The binder covers a patch of loop and flanking helix near the C-terminal end of a bacterial DUF4276 family protein, where a few hydrophobic side chains lie among polar and charged ones. All structures and binding effects here come from computation, and none has been measured.

The target sequence is: MSKIPKKIGIIAEDESDVEAIRELIKRITGKNNIGFKHFVGRGCGKIKRKADDWATQLKKRGCSVLILIHDLDRNKYEDLYDIIHKSIHPFVISKTLINIPTEEMEAWFLADEKGIKSALNLRKAPKKYHHPETIKSPKEVLGNEIEKASNNSKIYLNTKHNLLIAKAIDIDIVKSKCKSFKALHEFVIDSKI

The starting binder, a 63-residue miniprotein, is: MSIRRLLRYIVEKGGGPISDDELRELVDAYEEFIGSGDSDPAVRLRARRKFLRLARRFYRRLQ

Binder helix 1 lays Leu7 on target Ile155 and pairs Arg8 with target Glu147. Helix 2 runs along the target from Ser153 to Lys160. Each mutant is compared with the parent, the best design so far.

The predicted effect of D20N/R24N is a large decrease in binding. In the parent, binder Asp20 rests on target Thr159 and Arg24 on target Lys160. Two neutral amides remove both charges and shorten the reach at position 24. The mutant cannot be placed reliably, so its contacts are unknown.

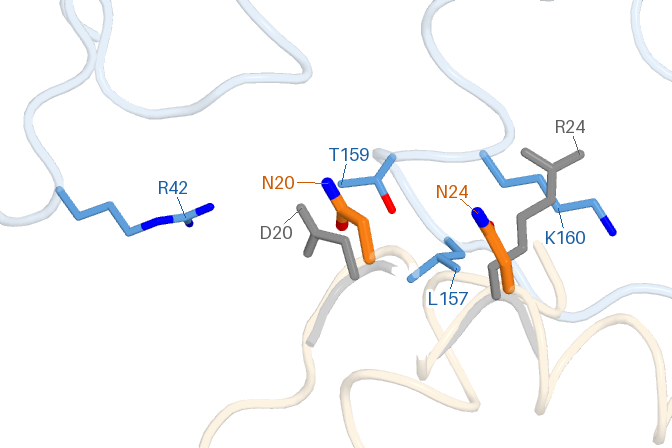
D20N/R24N overlaid on the parent's pose, with old side chains gray, new ones orange and target Arg42, Leu157, Thr159 and Lys160 blue. In every panel, a dashed line is a polar contact in that particular model; a bond that most other predictions lack is treated as absent in the text.

In silico, D20F/E31N should lower affinity sharply. It puts a bulky ring where Asp20 met Thr159 and removes the acid that lets binder Glu31 form a salt bridge with target Lys160. No dependable pose emerges, and either change could be responsible.

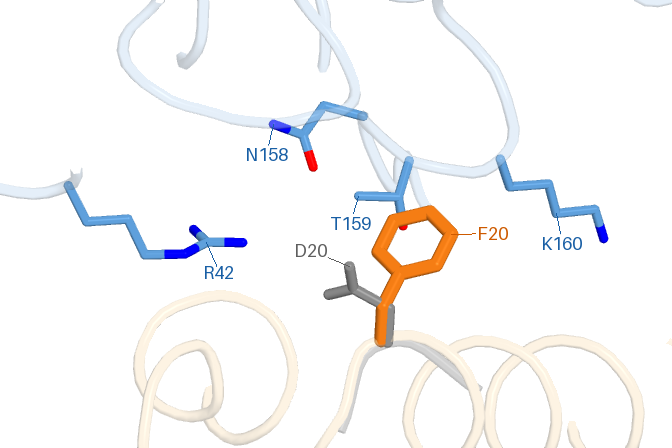
D20F overlaid on the parent's pose, near target Arg42, Asn158, Thr159 and Lys160.

With L23A/E31Y, modelled binding worsens greatly, and the docking is again uncertain. Alanine is probably too short to cover target Leu157 as binder Leu23 does, while tyrosine offers Lys160 no negative charge.

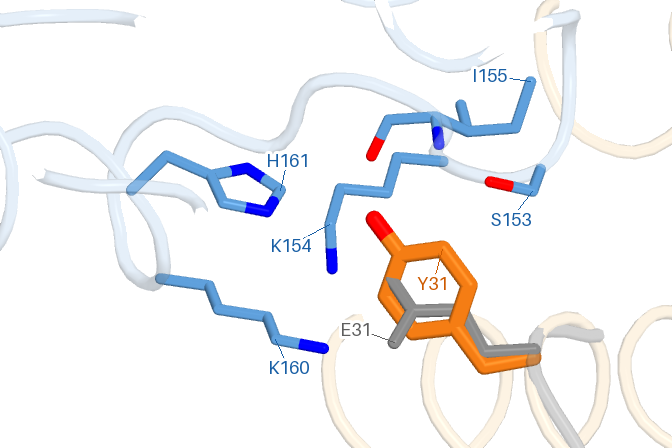
E31Y superposed on the parent's pose, with target Ser153, Lys154, Ile155, Lys160 and His161.

For L7D/R8H, the prediction is a decrease in binding. Binder Leu7 packs against Ile155, and Arg8 reaches target Asn144 and Glu147. The mutant has no settled position, but an acid is a poor partner for isoleucine, and a short, mostly neutral histidine is unlikely to replace the salt bridge.

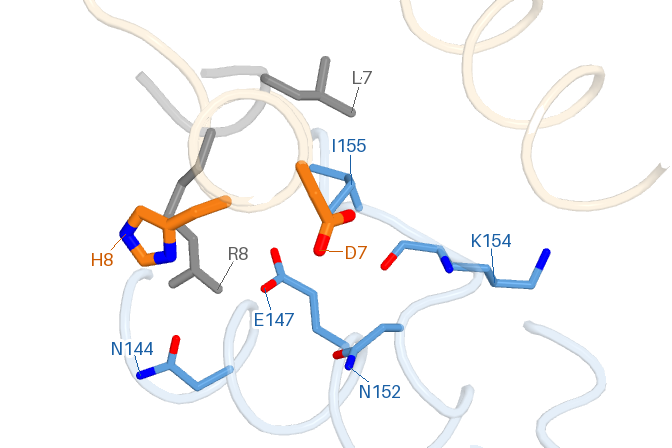
L7D/R8H overlaid on the parent's pose, facing target Asn144, Glu147, Asn152 and Ile155.

R24Q/E31N should weaken binding severely, according to the calculation. Both residues meet Lys160 in the parent, one by packing and one by charge. No reliable complex results, and I suspect the loss of Glu31, which recurs among the poor mutants.

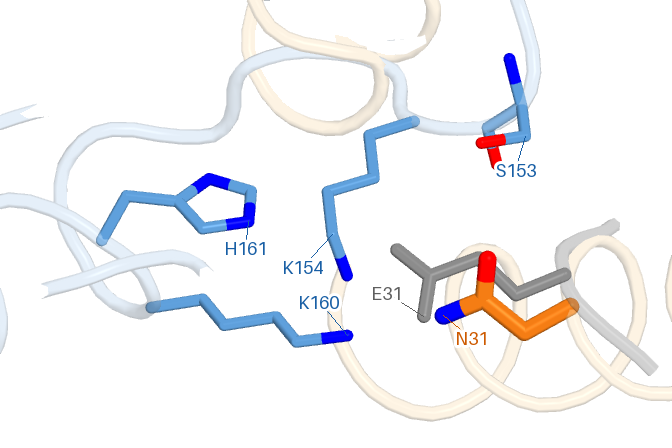
E31N placed on the parent's pose, beside target Ser153, Lys154, Lys160 and His161.

With R24I/I34M, predicted binding improves, and this becomes the parent. Binder position 24 switches from Lys160 to Leu157, trading a positive charge beside a lysine for a hydrophobic contact. Met34 sits on target Ser153 as isoleucine did, and Glu31 now also lies against target Lys154. The chemistry points to Ile24, but the two changes are not separated.

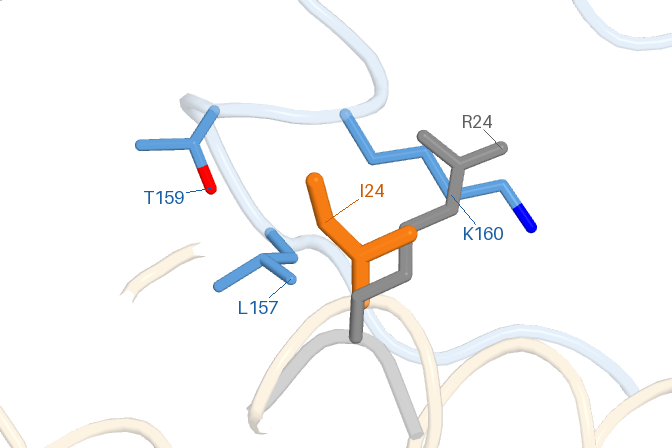
R24I with target Leu157, Thr159 and Lys160.

The computed result for L7K/R8S is a large drop in binding. Binder Lys7 still touches Ile155 and takes over the salt bridge to Glu147, but Ser8 makes no lasting contact, and Arg4 loses its packing on Asn152 and Ile155. Moving the charge along the helix apparently fails to preserve the surrounding fit.

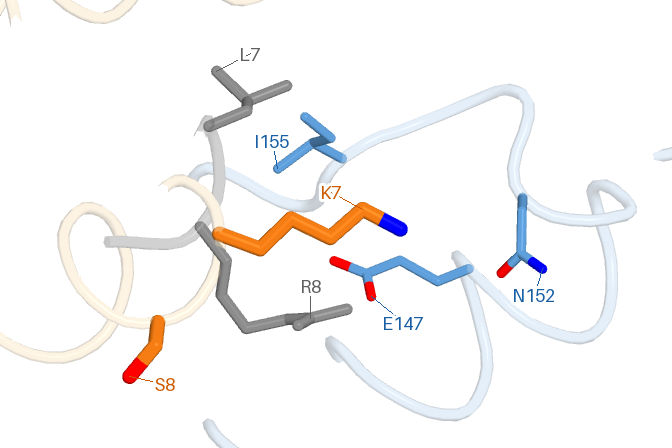
L7K/R8S opposite target Glu147, Asn152 and Ile155.

In the model, V11I/E31Y should reduce affinity greatly. Binder Val11 only grazes target Tyr156 and Leu157, whereas Glu31 now bridges both Lys154 and Lys160. The new pose is unreliable, but tyrosine could not supply those ion pairs in any orientation.

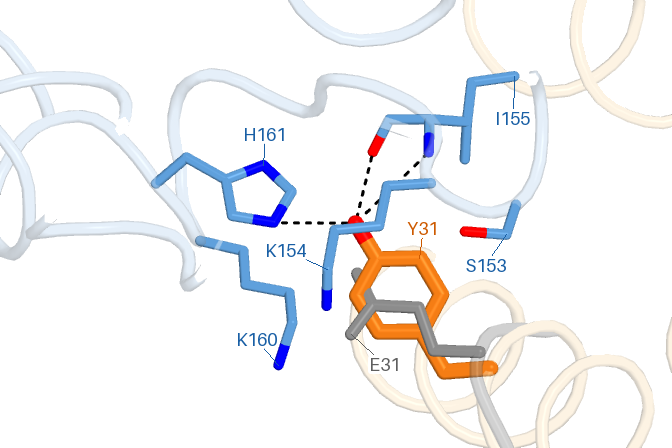
E31Y among target Ser153, Lys154, Ile155, Lys160 and His161.

L7F/D20G leaves predicted binding much worse, with no convincing placement. Phenylalanine may fit Ile155 less well than leucine, and glycine removes the side chain touching Thr159 while probably loosening helix 2.

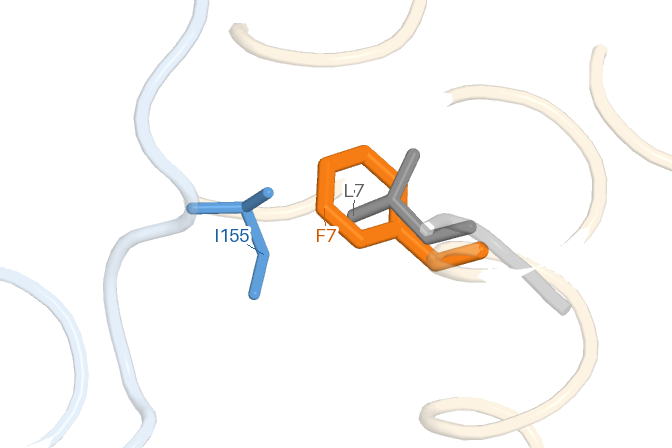
L7F beside target Ile155.

The expected effect of I24M/E31R is a steep fall in binding. Methionine replaces the branched side chain on Leu157, and arginine reverses the charge facing Lys154 and Lys160. Repulsion is a natural explanation, though the pose is too uncertain to show it.

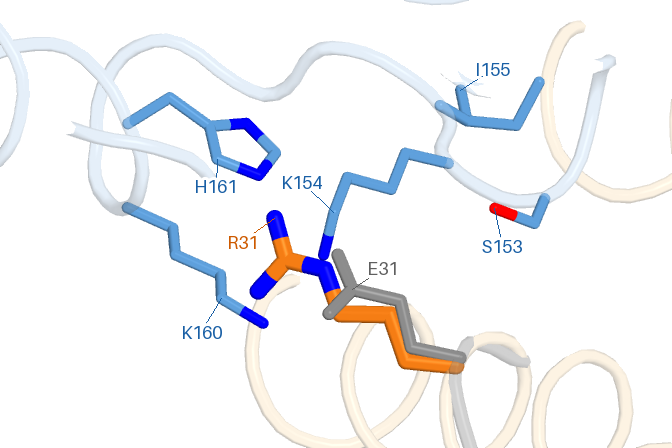
E31R overlaid on the parent's pose, near target Ser153, Lys154, Ile155, Lys160 and His161.

In silico, R4H/M34L should cost a great deal of affinity. His4 keeps the packing on Asn152 and Ile155 but exchanges a salt bridge to Glu147 for a hydrogen bond, and Leu34 stays on Ser153. Binder Tyr30 and Glu31 stop packing against Lys154, while Arg8 gains Asn144 and Ile24 gains Thr159. These modest shifts do not explain so large a loss.

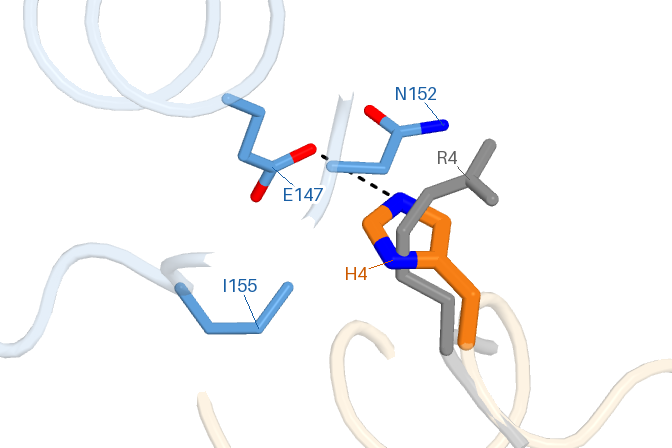
R4H with target Glu147, Asn152 and Ile155.

With D20I/E31N, modelled binding again deteriorates badly, and no pose is trustworthy. Isoleucine puts a hydrophobic group where Asp20 met Thr159, and asparagine lacks the length and charge with which Glu31 engages the two lysines.

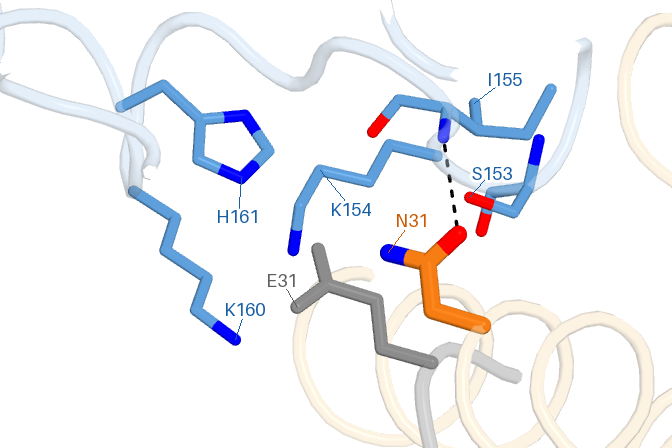
E31N facing target Ser153, Lys154, Ile155, Lys160 and His161.

For D20E/I24M, the forecast is a decrease in binding. Glu20 keeps both the charge and the Thr159 contact, while Met24 lies on Lys160 instead of Leu157. Even these conservative changes carry a cost, perhaps because longer, more flexible side chains fit this spot less well.

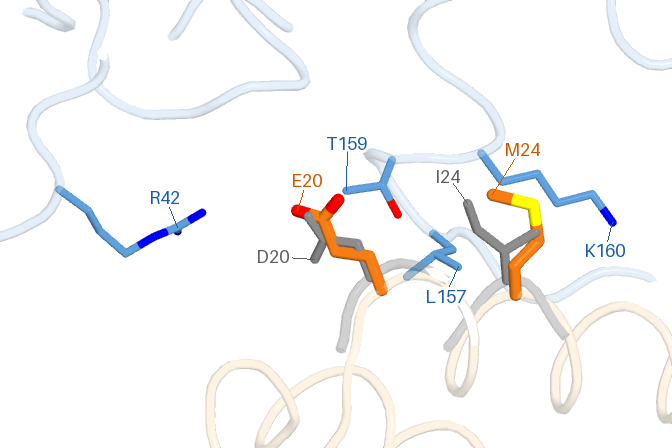
D20E/I24M near target Arg42, Leu157, Thr159 and Lys160.

R8K/G15R should raise affinity in the model, and both changes are carried forward. Lys8 retains the Glu147 salt bridge and also packs on Glu147 and Ile155. In the binder's loop, where glycine had no stable contact, Arg15 hydrogen-bonds to target Asn158, although it comes near the like charge of target Arg42. Either new interaction could account for the gain.

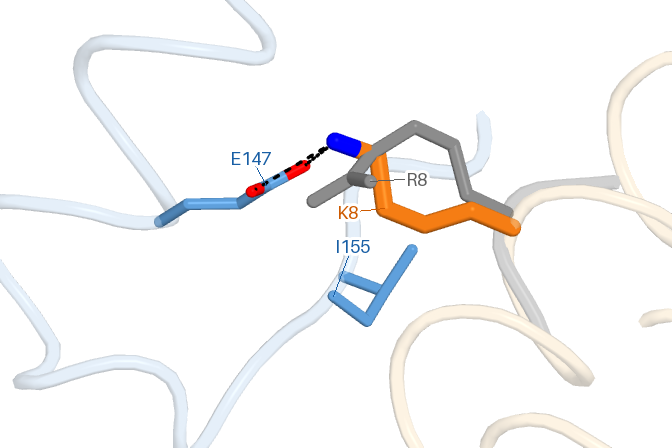
R8K against target Glu147 and Ile155.

With V11I/D28T, predicted binding improves, giving a new parent. The extra carbon of Ile11 turns a glancing touch into packing on Leu157. Thr28 hydrogen-bonds to Lys160 in place of the aspartate's salt bridge, and binder Val27 gains contact with that lysine as Ile24 leaves Leu157. Since V11I is accommodated here, E31Y is the likelier cause of their earlier joint loss.

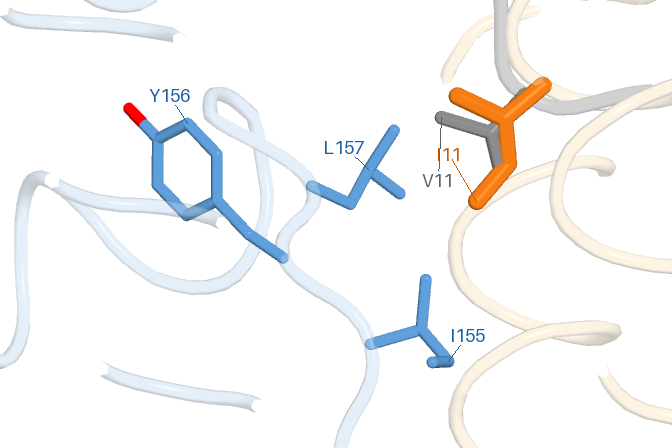
V11I beside target Ile155, Tyr156 and Leu157.

R4A/V27T brings essentially no change in computed binding, so the parent stays. Ala4 gives up the Glu147 salt bridge and the Asn152 contact and merely brushes Ile155. Thr27, shaped like valine, still packs on Leu157 and Lys160. Unless the changes offset each other, Arg4 contributes little, perhaps because Lys8 already pairs with Glu147.

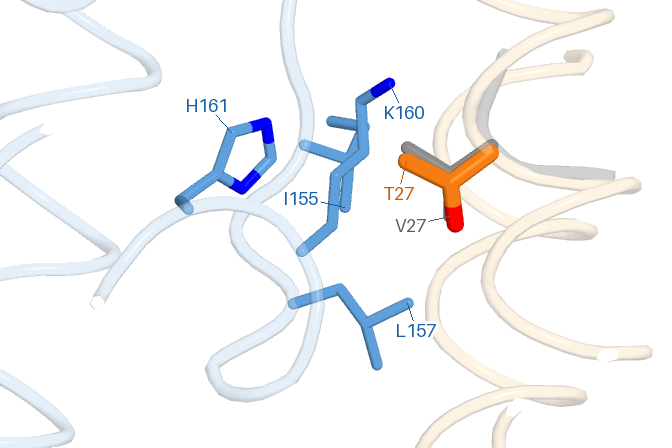
V27T with target Ile155, Leu157, Lys160 and His161.

The best design overall carries R8K/V11I/G15R/R24I/D28T/I34M. It has a confidently modelled interface and is predicted to bind far better than the start.

Its sequence is: MSIRRLLKYIIEKGRGPISDDELIELVTAYEEFMGSGDSDPAVRLRARRKFLRLARRFYRRLQ

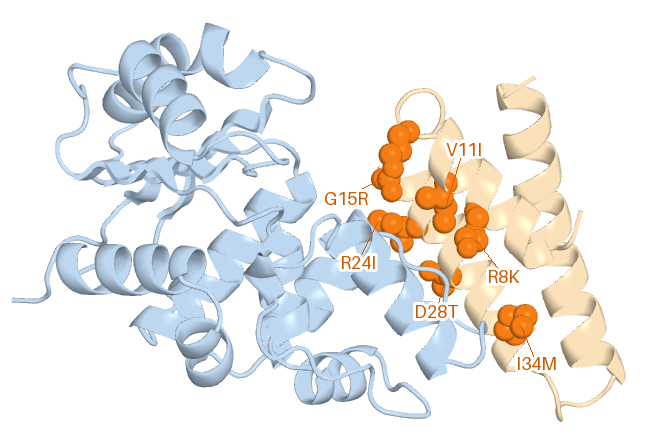
The final complex, with the target pale blue, the binder pale orange and side chains that differ from the start as orange spheres.

The predictions favor hydrophobic cover for target Ile155 and Leu157, supplied by binder Leu7, Ile11, Leu23 and Val27, with threonine also tolerated at 27. Around this they favor matched charges: Lys8 opposite Glu147 and, most consistently, Glu31 between Lys154 and Lys160, where it also hydrogen-bonds to His161 in the final model. Every mutant that replaces Glu31 fares far worse, though each carries a second change.

At the edges, the preferred binder has Arg15 reaching Asn158, Asp20 on Thr159, Ile24 against Thr159 and Lys160, a hydrogen-bonding Thr28 at Lys160, and Met34 on Ser153. Tyr30, never varied, lies along Ser153 to Ile155 and bonds to the Asn152 backbone. As far as paired changes can tell, the things to avoid are a neutral or positive residue at 31, a charged or aromatic one at 7, a short uncharged one at 8, truncation of Leu23, and replacement of Asp20.